The starting design is an antibody Fv that sits against the strands and loops of a bacterial DUF2188 domain-containing protein. Every structure and outcome described here is a computed prediction, and none comes from an experiment.

Target sequence: MAQATKERVVYHVVPNSSGEKWVVSQERAEFRREFETKDEAVQFAKERARKEELGQVKVHKKDGNMEYESTYGDDPRRSPS

Starting design: VH: EVQLVQSGAEVKKPGASVKVSCKASGYTLNFLWAYWVRQAPGQGLEWIGEIFLVTGVTNFNEKFKSRATLTVDTSTSTAYLELSSLRSEDTAVYYCARSGGKIYWGQGTLVTVSS VL: DIQMTQSPSSLSASVGDRVTITCKASQNISKYLAWFQQKPGKAPKGLIRSASTLESGVPSRFSGSGSGTDFTLTISSLQPEDFATYYCQQQDVTPYTFGQGTKVEIK

Here is the predicted structure of the unmutated complex.
């Protein structure tokens, strides 16, 4: 019997399908939420990821390619706000 | 150059299902969304639904939600629309579109539903 | 669902004419409106996004304006290749509904 292990909870910040808005979507979950701006989506995703024991945010460019990521839970000083 | 190539025309009887494929080729753009639009003969465009290619999360036009399934095979860069319980009013050209900074369209797939 | 109503349903015009097509949303959709061109037997082609932003490669004779509920597509000097059906689409709230289309015919 495999031991249940904590998986990293990963949020993506991506342009929506029209490219006009931004979506926060969680890997392996049904959660998603739409925002008018990238900054709002990023702020929301980081707030959620900081509350996770092992959280991560992957931020994408408008063209869909990865821009950067922020990882929480391995360095508690990383996300003071 | 990005190309979206859809599967060939289909003829189906009422009550059957159809599965239309949409393959991206020729370029490695990171498409994040695939969505589907249909157009009945002589009619306008109708949005069916969309899928986020990374997580598989979907949004549907409620009109199709009970009968439509969207899937993706990332290893082949292929998106699929399956529509079940077909009726004659489902006769249409089905288009896939993908978003990756610009919207790209497939060539369309004619699905004919007749007795 | 947001209903999108285009006017006119069809029009005839000569090469060189200024053509105006309108699109009205049943509720405020901010700037989230796109325009598409479709020629017979072809997939739609994006012309304008965000009400007024021209898509890459689209001739400058195409322009869009409006916000809220009322939007306009303008072709400043109609060309033979502009012979097509034009659709607006709201991109604010799913399902992303289309207008019924405007067929542009050359006299």

Binder residues carry H: for the heavy chain or L: for the light chain, and unprefixed residues belong to the target. Numbering is sequential along each chain.

CDR-H1 lies across the stretch from V14 to S17 and the loop at G64, while CDR-H2 covers the strands bearing H12, S25 and R32. The light chain meets a charged patch formed by E20, K21 and E36.

Q: H:Y35 grazes S17, H:G101 grazes K62 and D63, and the framework residue L:R49 forms a salt bridge with E20. What do H:Y35F, H:G101Y and L:R49E do together?

A: The modelled interface deteriorates. Neither new aromatic residue holds a steady target contact, and L:E49 puts negative charge beside E20. Repulsion is a plausible cause, though this variant does not isolate it.

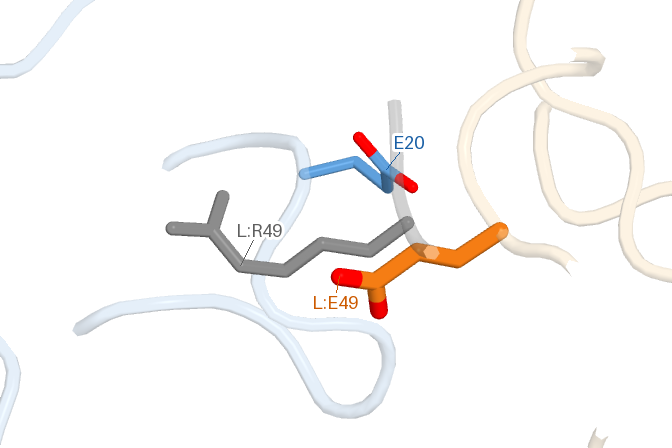
L:R49E is shown with E20, with the old side chain gray, the new one orange and the target blue. Only one of the repeated predictions is pictured each time, with dashes for its possible hydrogen bonds; some don't hold up in repeat predictions, and the text doesn't count them.

Q: What about H:Y35F alone, which removes the hydroxyl from the CDR-H1 residue grazing S17?

A: The calculation rates it about level with the start. Phenylalanine still brushes S17, so the hydroxyl seems dispensable, and the previous loss probably involves the other mutations.

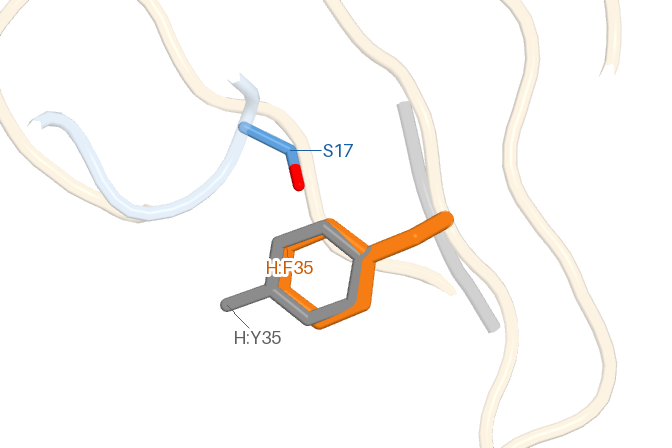
H:Y35F is shown with target S17.

Q: In CDR-L3, L:Q91 rests against S18. How does L:Q91I fare?

A: Little changes. Isoleucine keeps S18 and also reaches E20, but a hydrocarbon probably gains little from touching a carboxylate.

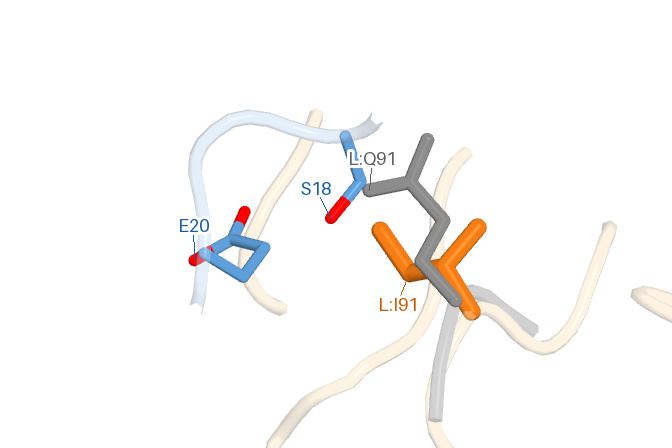
L:Q91I is shown with target S18 and E20.

Q: Neighboring L:D92 holds K21 through a salt bridge and a backbone hydrogen bond. What follows from L:D92I?

A: The calculation disfavors it. Isoleucine only skims K21 and E34, while L:Y32 stops packing against E36 and L:R49 loses its salt bridge. The lysine probably needs a polar partner.

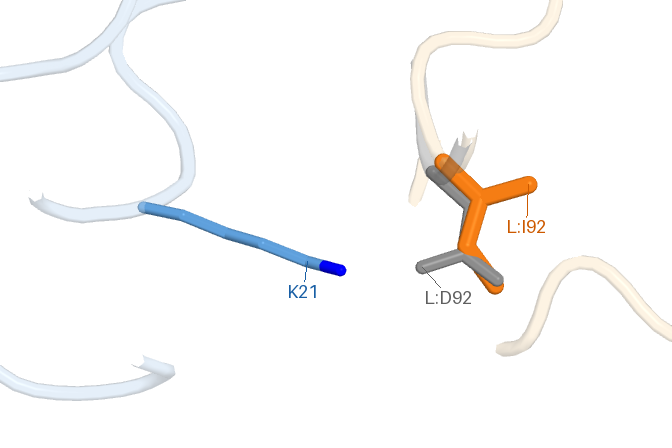
L:D92I is shown with target K21.

Q: H:W33 hydrogen-bonds to the P15 backbone and lies against N16, S17 and V23. H:Y35 grazes S17, and H:V57 leans on R32. What happens with H:W33Q, H:Y35A and H:V57H?

A: The modelled interface deteriorates. H:Q33 keeps the hydrogen bond and S17 but gives up N16 and V23, H:A35 has no steady contact, and H:H57 meets E30 instead of R32. Lost aromatic bulk may contribute.

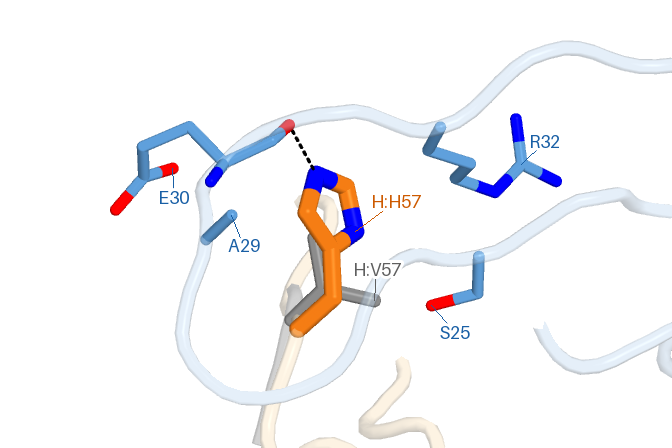
H:V57H is shown with target S25, A29, E30 and R32.

Q: In CDR-L1, L:Y32 lies against E20, K21 and E36, and hydrogen-bonds to E36. What does L:Y32D do?

A: The prediction stays about level. Aspartate retains only E20, a like charge, and the L:R49 salt bridge disappears. The contacts do not explain why this is tolerated.

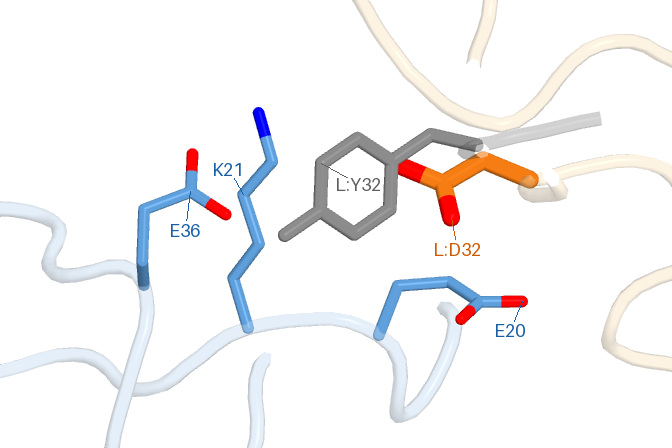
L:Y32D is shown with target E20, K21 and E36.

Q: L:Y96 in CDR-L3 lightly touches N16, S17 and E34. How does L:Y96E compare?

A: It is disfavored, so the start remains the best design so far. Glutamate merely brushes S17 and S18, although H:Y35 now packs against S17. Trading a ring for an unpaired charge may be costly here.

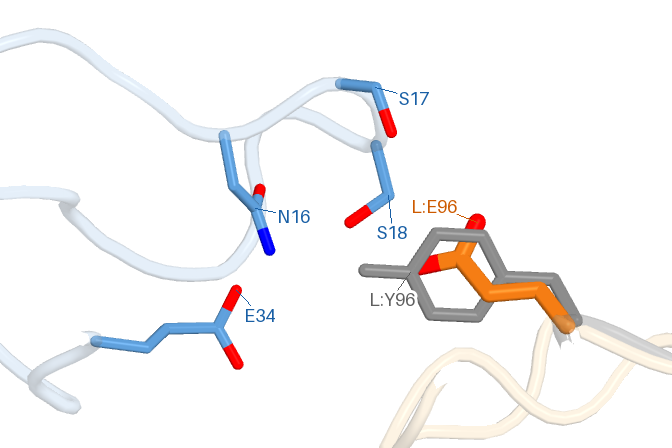
L:Y96E is shown with target N16, S17, S18 and E34.

Q: H:L53 in CDR-H2 has no lasting target contact, H:G101 in CDR-H3 grazes K62 and D63, and L:Y96 grazes N16, S17 and E34. What comes of H:L53R, H:G101A and L:Y96F?

A: The modelled interface improves, and all three mutations are carried forward. Their contacts are faint: H:R53 with G64, H:A101 with D63, and L:F96 with N16, S17 and S18. H:T55 also gains packing against S25. A subtly better fit is possible, but no single mutation can be credited.

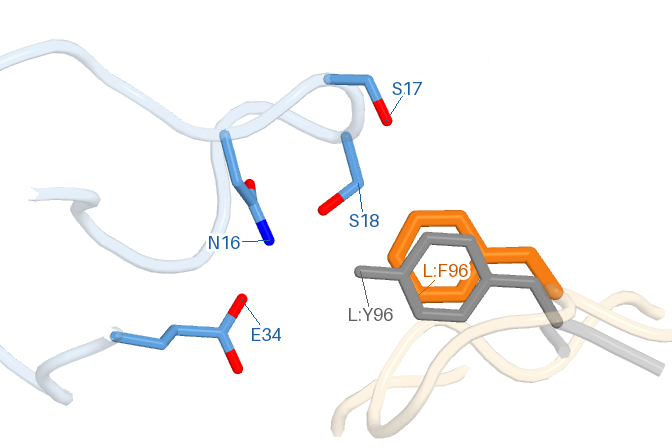
L:Y96F is shown with target N16, S17, S18 and E34.

Q: L:D92 still pairs with K21. What is the effect of L:D92Q?

A: It roughly matches the best design so far and is not kept. Glutamine preserves the backbone hydrogen bond and replaces the salt bridge with a hydrogen bond. Together with the isoleucine result, this suggests that polar bonding matters more than charge.

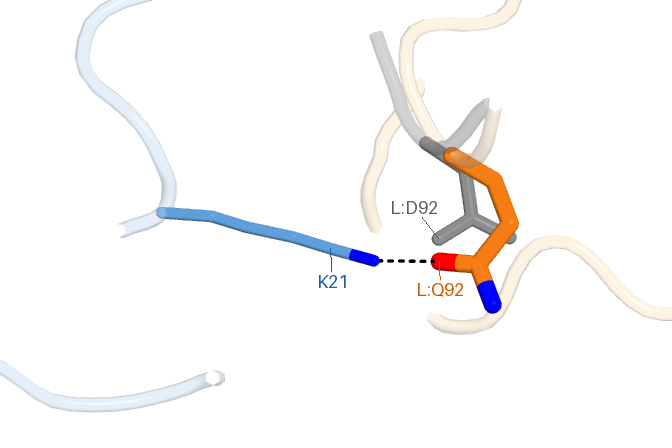
L:D92Q is shown with target K21.

Q: H:L32 nestles against V14, P15 and G64. H:T55 hydrogen-bonds to S25 and touches E27, and H:V57 leans on R32. How do H:L32R, H:T55K and H:V57Y fare?

A: The calculation disfavors the set. H:R32 hydrogen-bonds to N65 and the G64 backbone, and H:Y57 to the backbone of A29, E30 and F31. However, H:R32 leaves V14 and P15, and H:K55 has no steady contact. The new bonds apparently cannot repay the lost close fit.

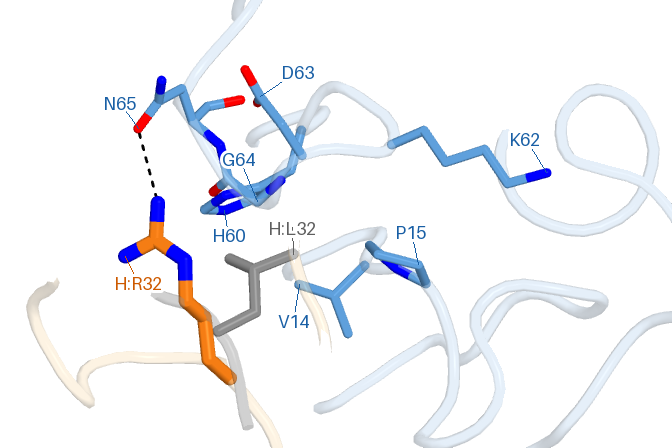
H:L32R is shown with target V14, P15, H60 and K62 through N65.

Q: H:G56 in CDR-H2 makes no lasting contact with the target. What does H:G56L do?

A: It is favored by the calculation and joins the best design so far. Leucine makes no lasting contact either. Elsewhere, H:A101 settles against D63 and H:F52 leaves H12. The effect may be indirect, perhaps through the shape of the loop.

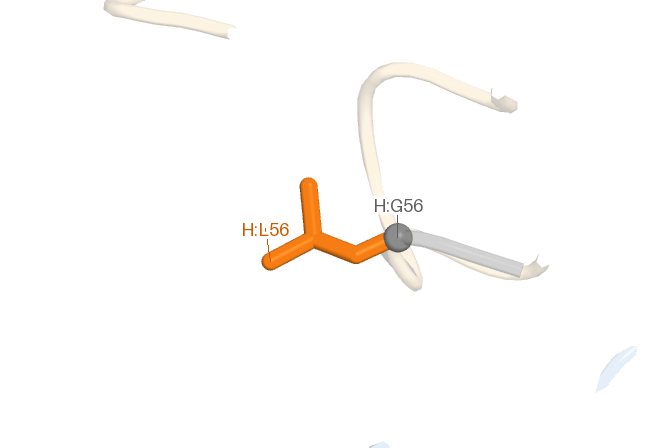
H:G56L is shown, with no target residue close enough to draw.

Q: L:S50 in CDR-L2 hydrogen-bonds to E20. What happens with L:S50K?

A: The outcome is essentially unchanged, and serine stays. Lysine lies against E20 without forming a salt bridge, so it may simply trade one modest contact for another.

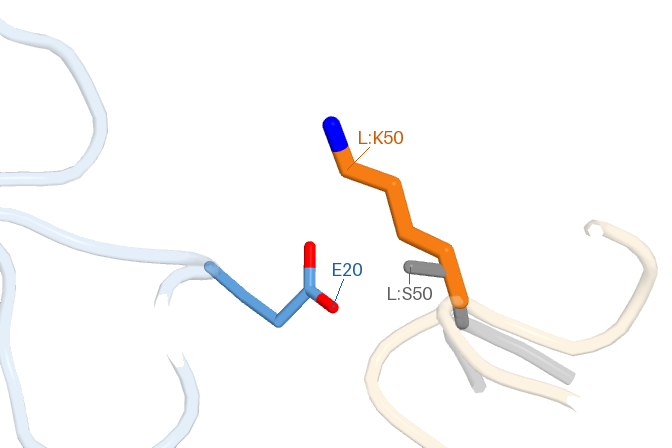
L:S50K is shown with target E20.

Q: H:N30 in CDR-H1 touches G64 and hydrogen-bonds to N65. How does H:N30K compare?

A: The calculation has no clear preference, and asparagine stays. Lysine only skims D63, G64 and N65. New packing of H:L32 with H60 and H:F52 with H12 may offset losses at D63 and E20.

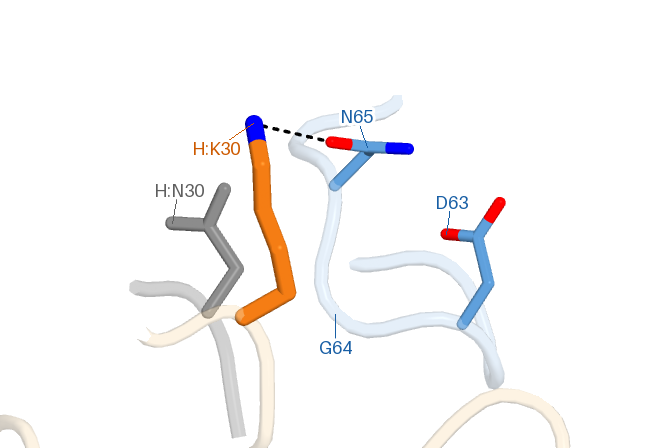
H:N30K is shown with target D63, G64 and N65.

Q: H:W33 bonds to P15 and covers N16 and S17, H:V54 touches H12, and the H:T58 backbone hydrogen-bonds to R32. What follows from H:W33H, H:V54I and H:T58N?

A: The modelled interface deteriorates sharply, and the binder shifts. H:H33 bonds to the P15 and N16 backbone and H:I54 keeps H12, but H:N58 loses R32, H:N30 loses G64 and N65, and H:L32 loses P15. The tryptophan may help seat CDR-H1, although its effect is not isolated.

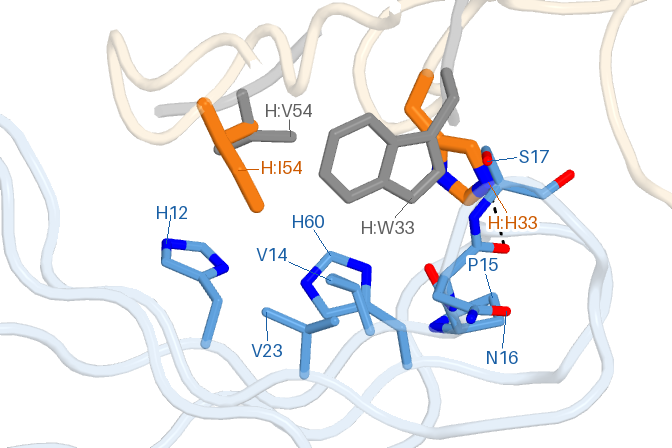
H:W33H and H:V54I are shown with target H12, V14 through S17, V23 and H60.

Q: H:F52 in CDR-H2 now rests only against V14. What does H:F52L do?

A: The modelled interface improves, and the mutation is kept. Leucine retains V14, while H:L32 gains H60, H:N30 packs against N65 and H:A101 eases off D63. A smaller hydrophobic side chain may let CDR-H1 settle more snugly.

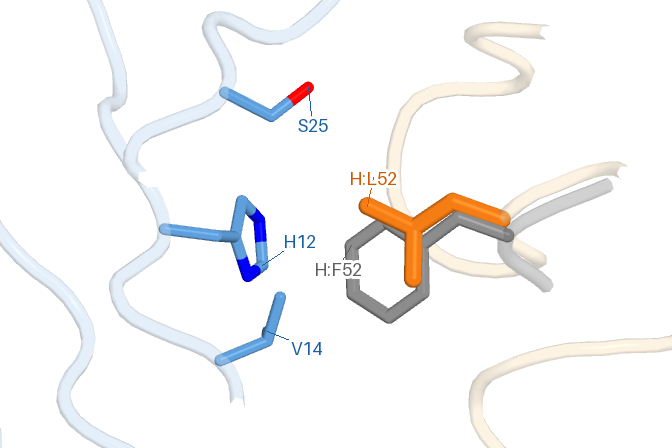
H:F52L is shown with target H12, V14 and S25.

Q: H:Y35 grazes S17, H:L52 touches V14, and L:Y32 engages E20, K21 and E36. What comes of H:Y35A, H:L52G and L:Y32E?

A: The variant is strongly disfavored, and the calculation cannot place it reliably, so its contacts are unknown. Stripping two side chains while adding an acid near E20 and E36 plausibly removes too much support.

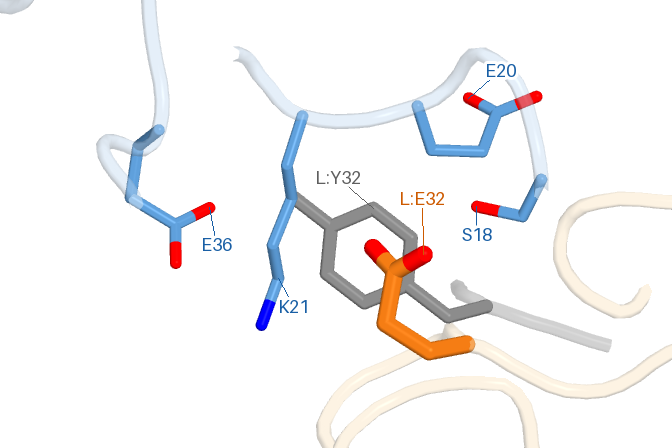
L:Y32E is shown with target S18, E20, K21 and E36.

Q: H:V57 in CDR-H2 leans on R32. How does H:V57I fare?

A: The result is about even, and valine stays. Isoleucine meets the same arginine, and its extra carbon seems to add nothing.

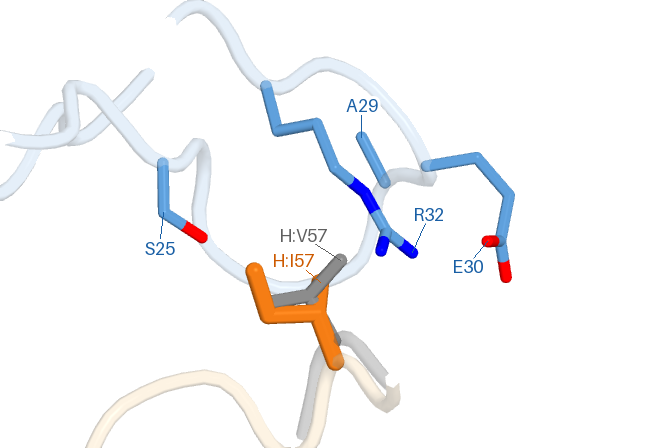
H:V57I is shown with target S25, A29, E30 and R32.

Q: H:N30 touches N65, H:W33 engages P15, N16 and S17, and L:Q91 touches S18. What do H:N30Y, H:W33Q and L:Q91H do together?

A: The calculation disfavors them. Each new residue keeps those partners, and L:H91 adds E20. R32 gains a salt bridge with H:E50 but loses its hydrogen bond with H:N59. These contacts give no clear explanation, though glutamine offers less packing surface than tryptophan.

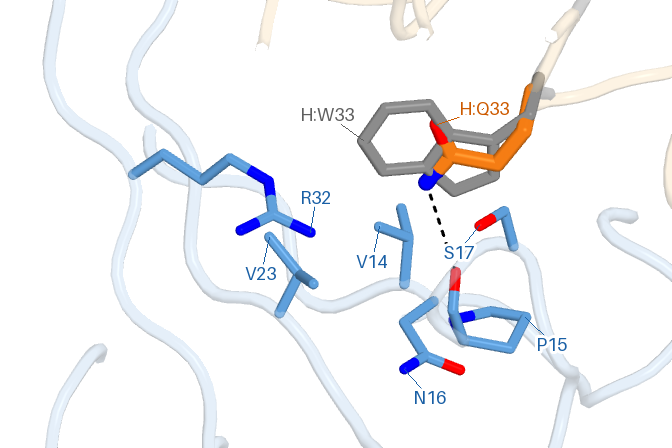
H:W33Q is shown with target V14 through S17, V23 and R32.

The best design overall carries H:F52L, H:L53R, H:G56L, H:G101A and L:Y96F. The calculation strongly favors it over the start and models its interface with confidence.

Final design: VH: EVQLVQSGAEVKKPGASVKVSCKASGYTLNFLWAYWVRQAPGQGLEWIGEILRVTLVTNFNEKFKSRATLTVDTSTSTAYLELSSLRSEDTAVYYCARSGAKIYWGQGTLVTVSS VL: DIQMTQSPSSLSASVGDRVTITCKASQNISKYLAWFQQKPGKAPKGLIRSASTLESGVPSRFSGSGSGTDFTLTISSLQPEDFATYYCQQQDVTPFTFGQGTKVEIK

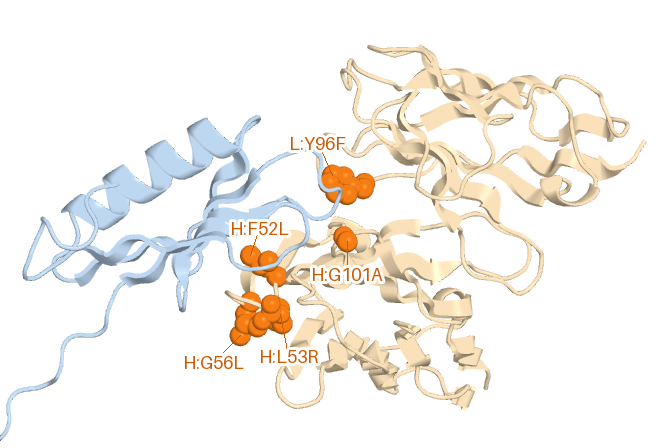
The final complex is shown with the target pale blue, the binder pale orange and the mutated side chains as orange spheres.

Against this target, the predictions favor compact hydrophobic side chains over the strands: leucines at H:32 and H:52 around V14, valine at H:54 by H12, and valine or isoleucine at H:57 against R32. The favored designs retain H:W33 along P15 to S17, with hydrogen bonds from H:E50 to S17 and H:T55 to S25. Leucine is preferred to glycine at H:56 despite lying off the contact surface, and H:R53, H:A101 and L:F96 are favored as a group.

On the light chain, the predictions favor a polar partner for K21 at L:92, either aspartate or glutamine, while L:32, L:50 and L:91 each tolerate the single mutation tried. They argue against isoleucine at L:92 and glutamate at L:96. Less certainly, because the evidence comes from combined mutations, they also argue against an acid at L:49, long basic side chains at H:32 and H:55, very small residues at H:35 and H:52, and replacing H:W33.